# Designing a minibinder for a Hamiltosporidium nucleosome assembly protein

The target is a nucleosome assembly protein from Hamiltosporidium, possibly just one domain of it. The site is mostly helical, with many acidic side chains set around patches of hydrophobic ones.

Target sequence: MIDENVEEIQKRLLNIQEELDNEYIEYTKRDFELKLSHYTQIKPILDQRDLIFADLKNPWELCFLNYEMGCELLPIDKNNKVIADFIENIKVWYEENYFCCVEISFTDTNPYFSNKKLLKKFSVLSEETENTKINWTEKINAPIFQFFEEEEDILETFDVLYEMYVNAIFYLSLAEELESQ

The starting binder has 75 residues in three helices: SSVERRLKKLLKHLIDDPDEIDRIADRVARIFAQLEAEAARKSKDAERAVRQLKFEFFKRVANKARPEWLKRLKQ

The binder's first and third helices face the site, which takes in target residues Leu65 to Glu72 and Glu152 to Gln181. All structures and effects described here are unverified predictions from a structural model. Each variant is built on, and compared with, the best design so far, called the template.

1. If we introduce L10W, what happens to binding? Predicted binding falls sharply. Leu10, on the binder's first helix, rests against the ring of target Phe170. With tryptophan there, the binder cannot be placed reliably, which suggests that the space is too tight for a double ring.

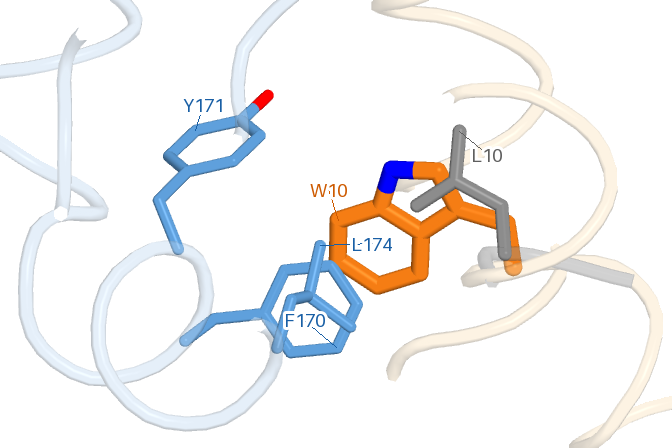
L10W laid onto the template's pose near target Phe170, Tyr171 and Leu174, with the old side chain gray, the new one orange and target residues blue. Each close-up shows one of several predicted models, with close polar atoms joined by dashes; some don't hold up in repeat predictions, and the text doesn't count them.

2. Should we expect R51V, Q52E and K54R together to boost binding? No, expect a steep decline. On the binder's third helix, Arg51 forms salt bridges with target Asp153 and Glu156, while Lys54 pairs with target Glu68 and Glu72. The variant has no dependable pose. Valine cannot keep Arg51's bridges, and Q52E puts an acid near target Glu156, so either could contribute.

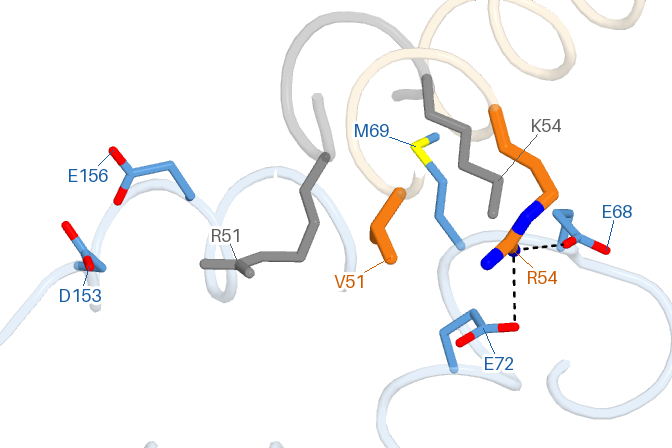
K54R and R51V with target Glu68, Met69, Glu72, Asp153 and Glu156.

3. Does R6N make this a weaker binder? No, it is predicted to make a stronger one. Arg6, on the first helix, lies across target Asn66, Tyr67, Glu68 and Cys71, with a salt bridge to Glu68 and a hydrogen bond to the Leu65 backbone. Asparagine trades all this for a hydrogen bond and close contact with Glu68, and binder Val3 gains a backbone hydrogen bond to the same residue. The shorter side chain may let the helix sit more snugly. This variant becomes the template.

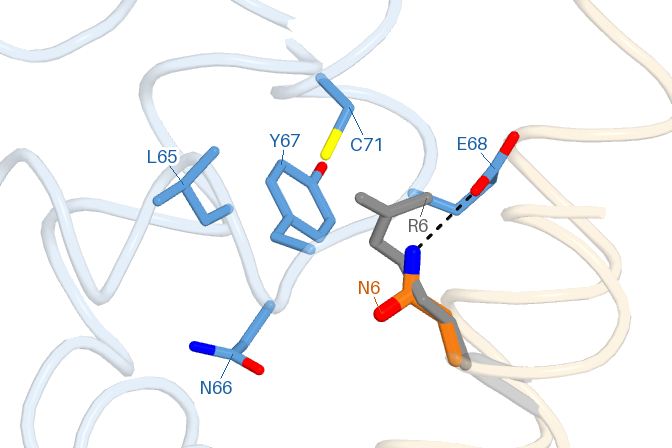
R6N with target Leu65, Asn66, Tyr67, Glu68 and Cys71.

4. What do S2T, S43G and L73A do to affinity? They raise it, by prediction. Near the start of the first helix, Thr2 keeps serine's hydrogen bond to target Glu68. Binder positions 43, in a loop, and 73, on the third helix, have no lasting target contact before or after. Elsewhere, binder Asn6 settles against target Asn66 and binder Lys54 eases off Glu68. These small shifts don't reveal which change matters, and all three go into the template.

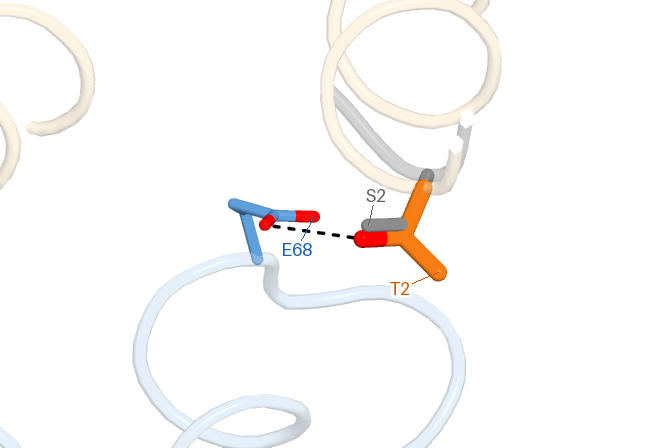
S2T with target Glu68.

5. If a variant with K12E, R48M and R66L were built, would it beat the template? Probably not; it is predicted to fall far short. Binder Arg48 bridges to target Glu152 and Asp153, and binder Arg66 hydrogen-bonds to target Asn167 while leaning on Phe170. Binder Lys12 only grazes target Glu177 and Gln181. The variant finds no reliable placement, plausibly because it gives up three positive charges and adds a negative one opposite an acidic surface.

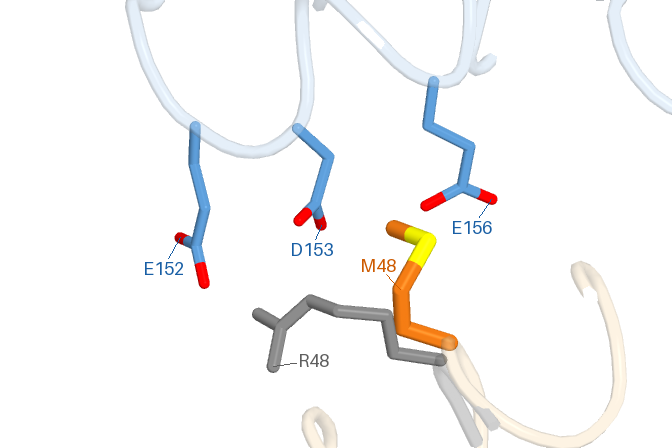
R48M laid onto the template's pose, with target Glu152, Asp153 and Glu156.

6. What happens to binding if we bring in H13S? Predicted binding stays put. His13, on the first helix, touches target Phe170, whereas serine makes no persistent contact. That contact seems dispensable, perhaps because binder Leu10, Arg66 and Trp69 also cover the ring. The template keeps histidine.

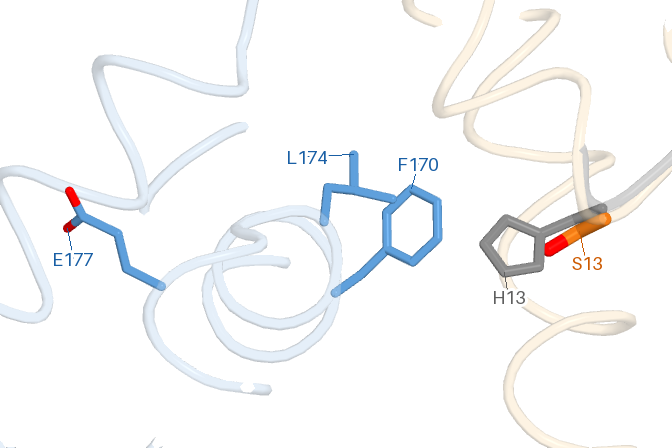
H13S with target Phe170, Leu174 and Glu177.

7. Is F55P likely to boost binding? No, a large decline is expected. Phe55, midway along the third helix, nestles against target Met69, Asp159 and Val160. The proline variant has no trustworthy pose. Proline removes the ring and cannot donate the backbone hydrogen bond a helix needs, so both packing and helix shape probably suffer.

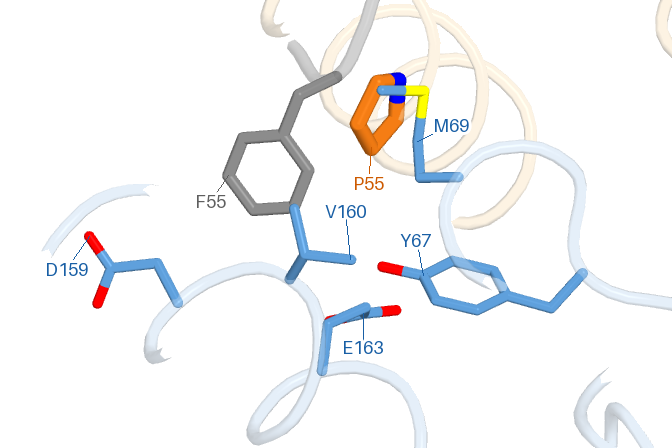
F55P laid onto the template's pose, with target Tyr67, Met69, Asp159, Val160 and Glu163.

8. Does K59L weaken the binder? No, predicted binding is essentially unchanged. Lys59, on the third helix, only brushes target Glu163, and leucine makes fuller contact with it. A hydrophobic side chain probably has little to gain beside a carboxylate, and the change is not kept.

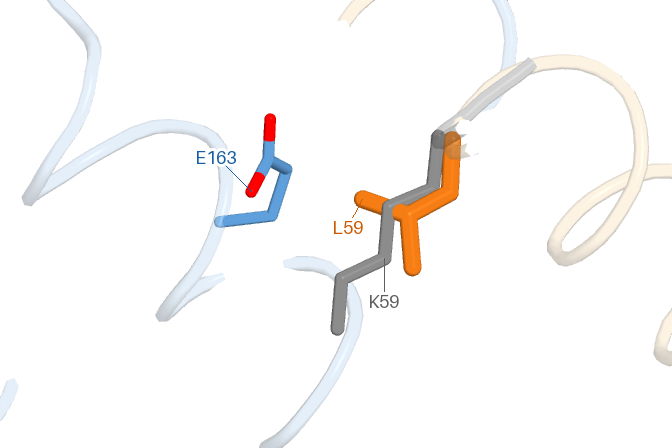
K59L with target Glu163.

9. What do R5E, F55Y and A65L do to affinity? They lower it greatly in the model. Binder Tyr55 meets target Met69, Asp159 and Val160 just as phenylalanine does. R5E loses a faint contact with target Leu65 and Cys71, and binder Leu65, like the alanine before it, only skims target Phe170. These contacts don't explain so large a drop. An awkwardly buried hydroxyl or the charge reversal could contribute.

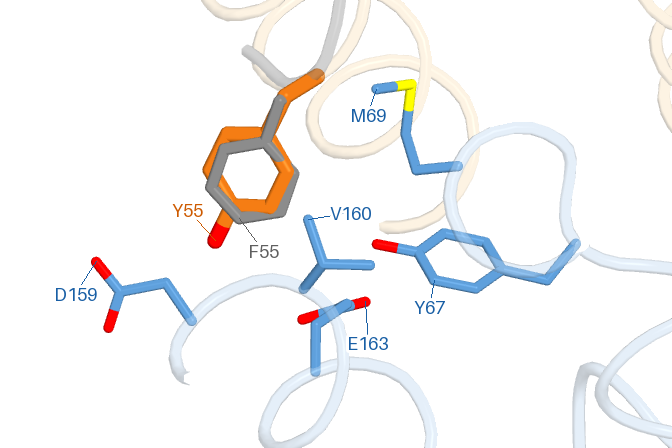
F55Y with target Tyr67, Met69, Asp159, Val160 and Glu163.

10. Would a K8R variant beat the template? Probably not; the two are predicted to be even. Neither lysine nor arginine holds a target contact at this spot on the first helix, and the charge is the same. Lys8 stays.

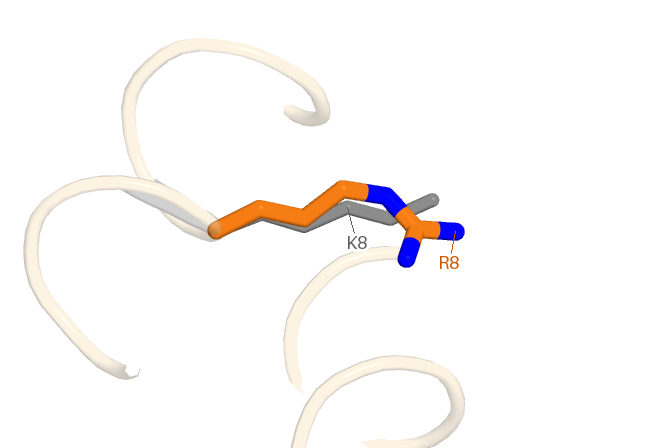
K8R, with no target residue close enough to be drawn.

11. If we make K12N, H13K and W69S, what happens to binding? Predicted binding decreases. Trp69, late in the third helix, spreads over target Ile169, Phe170 and Ser173 and hydrogen-bonds to Ser173. Serine reaches only Phe170. Binder Lys13 leaves Phe170 and just grazes target Leu174, and binder Asn12 has no lasting contact. Binder Ala65 moves against Phe170, while binder Lys54 loses its packing against target Glu72. Since H13S is tolerated, the missing tryptophan is the leading suspect, though it isn't tested alone.

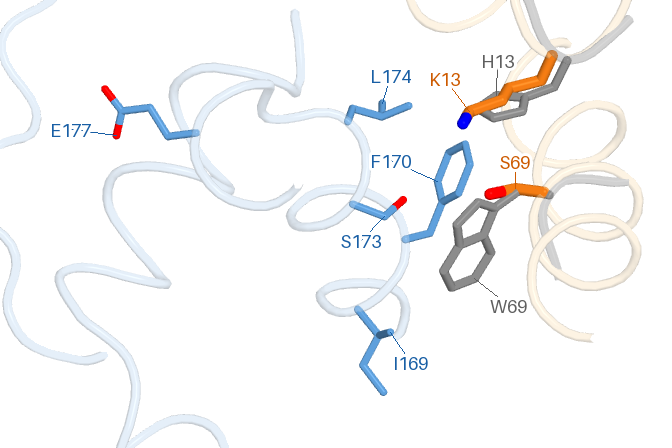
W69S and H13K with target Ile169, Phe170, Ser173, Leu174 and Glu177.

12. Should we expect a boost from K9Y, R48W and F55H? No, expect a marked decline. Binder Tyr9 stays against target Leu174 and Leu178 but loses lysine's hydrogen bond to Asn66. Binder Trp48 replaces arginine's salt bridges with hydrogen bonds to target Asp153 and Glu156, and binder His55 keeps phenylalanine's neighbors. The interface remains well populated, so the cost may lie in its chemistry: less positive charge, and a more polar ring against target Met69 and Val160.

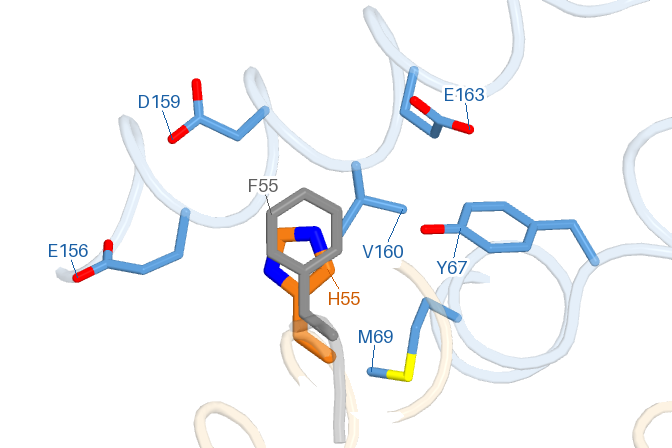
F55H with target Tyr67, Met69, Glu156, Asp159, Val160 and Glu163.

13. Do L10E, R51Q and A62V make a weaker binder? Yes, a much weaker one by prediction, with no reliable pose. L10E puts a charge where leucine meets target Phe170, and R51Q removes the charge that pairs with target Asp153 and Glu156. A62V adds bulk where alanine sits just within reach of target Glu163, Phe170 and Tyr171. Any of these could be responsible.

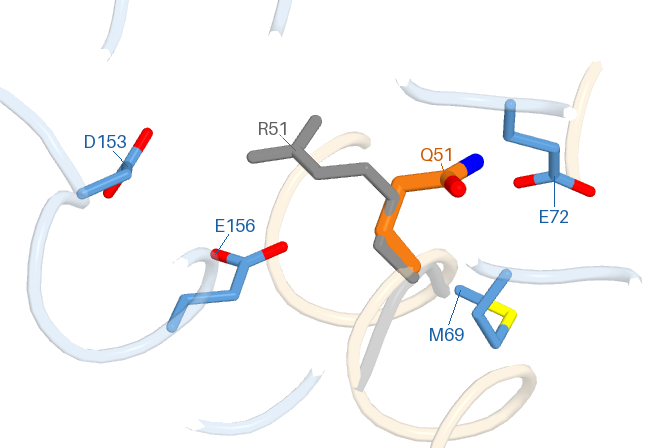
R51Q laid onto the template's pose, with target Met69, Glu72, Asp153 and Glu156.

14. What do H13F, R27E and R66K do to affinity? They leave predicted affinity about the same. Binder Lys66 keeps arginine's hydrogen bond to target Asn167 and its contact with Phe170, and adds a salt bridge to Glu163. Binder Phe13 leans on target Leu174 instead of Phe170, and position 27, on the second helix, stays clear of the target. Lysine looks like a workable substitute at 66, but the template stands.

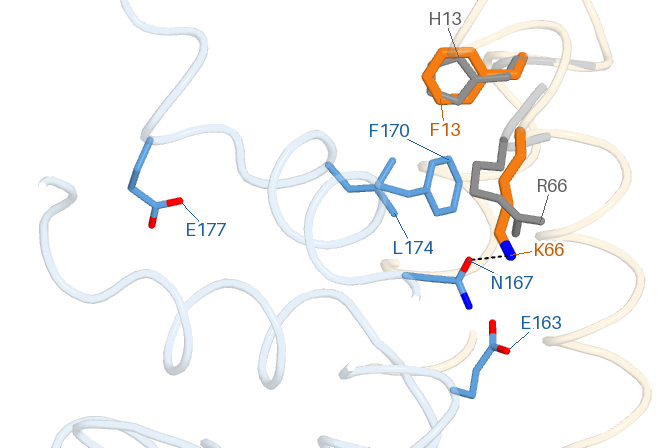
R66K and H13F with target Glu163, Asn167, Phe170, Leu174 and Glu177.

15. Would an F55E variant outdo the template? Probably not; it is predicted to trail far behind. Of phenylalanine's target partners, glutamate keeps only Met69, and the pose shifts. Binder Arg48 loses its packing against target Asp153, and binder Trp69 loses contact with Phe170 and its hydrogen bond to Ser173. An acid likely suits neither the hydrophobic patch nor nearby target Asp159 and Glu163.

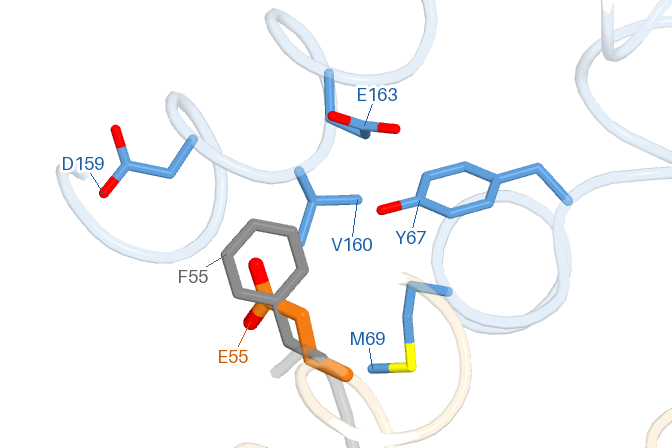
F55E with target Tyr67, Met69, Asp159, Val160 and Glu163.

16. What happens to binding with T2R? Predicted binding holds steady. Arginine swaps threonine's hydrogen bond to target Glu68 for a salt bridge and also reaches Cys71 and Val82. However, binder Val3 loses its backbone hydrogen bond to Glu68, and binder Asn6 comes off target Asn66. The gains and losses appear to cancel, and Thr2 stays.

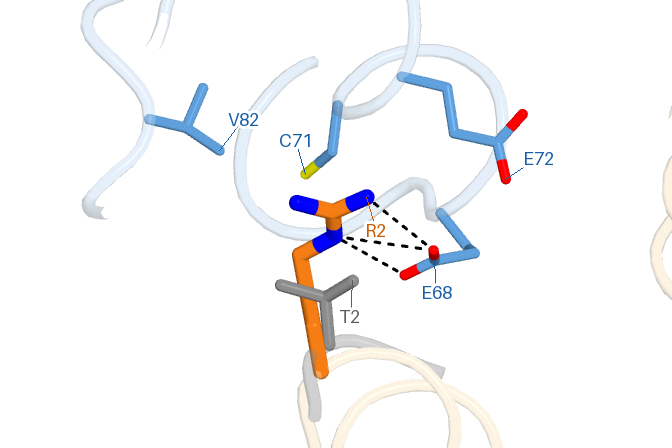
T2R with target Glu68, Cys71, Glu72 and Val82.

17. Are V3I, K9N and A62D likely to boost binding? No, a heavy decline is expected. Binder Ile3 meets target Glu68 as valine does. Binder Asn9 keeps target Leu178 but loses Leu174 and the hydrogen bond to Asn66. Binder Asp62 gains a hydrogen bond to target Tyr171, yet sits close to the like charge of Glu163. That repulsion and the loss of lysine's reach are both plausible causes.

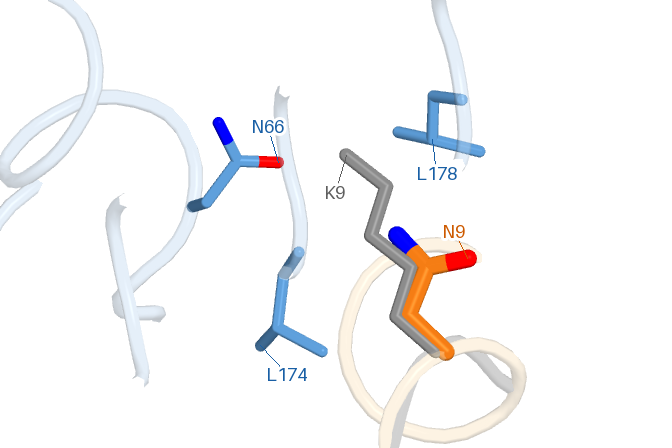
K9N with target Asn66, Leu174 and Leu178.

The best design is variant 4, which carries R6N, S2T, S43G and L73A. It is predicted to bind far better than the starting design, with a confidently modelled interface.

Final sequence: STVERNLKKLLKHLIDDPDEIDRIADRVARIFAQLEAEAARKGKDAERAVRQLKFEFFKRVANKARPEWLKRAKQ

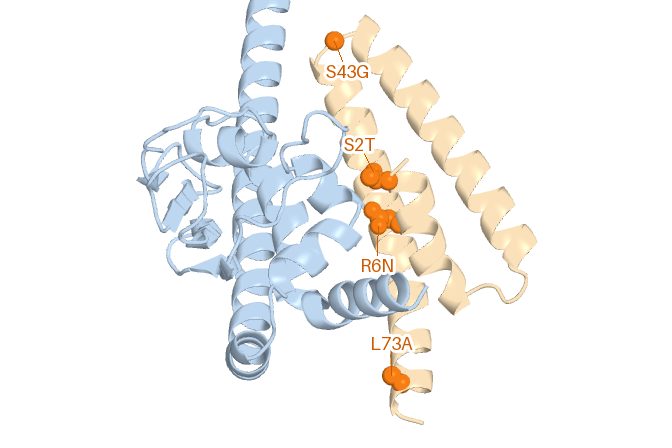
The whole final complex, with the target pale blue, the binder pale orange and side chains that differ from the start as orange spheres.

What does this target want from a binder? The predictions favor hydrophobic anchors of the right size: binder Phe55 against target Met69 and Val160, and binder Leu10 and Trp69 around target Phe170. Single changes support positions 10 and 55 directly, while the case for Trp69 is inferred from a combined variant.

Around these anchors, the predictions favor long, positive side chains. Binder Arg48 and Arg51 pair with the target's acidic patch of Glu152, Asp153 and Glu156, and binder Lys54 with Glu72. Binder Lys9 spans target Asn66 and Leu174, and arginine or lysine at 66 reaches target Asn167. These preferences rest on combined changes, so their individual weights are uncertain. Target Glu68 is a special case: asparagine suits it better than arginine at binder position 6, and threonine does as well as arginine at position 2.

Binder positions 8, 13 and 59 tolerate the single changes tried. The predictions argue against tryptophan at 10 and proline or glutamate at 55, and more tentatively against stripping positive charge from the interface or placing new acids beside the target's own.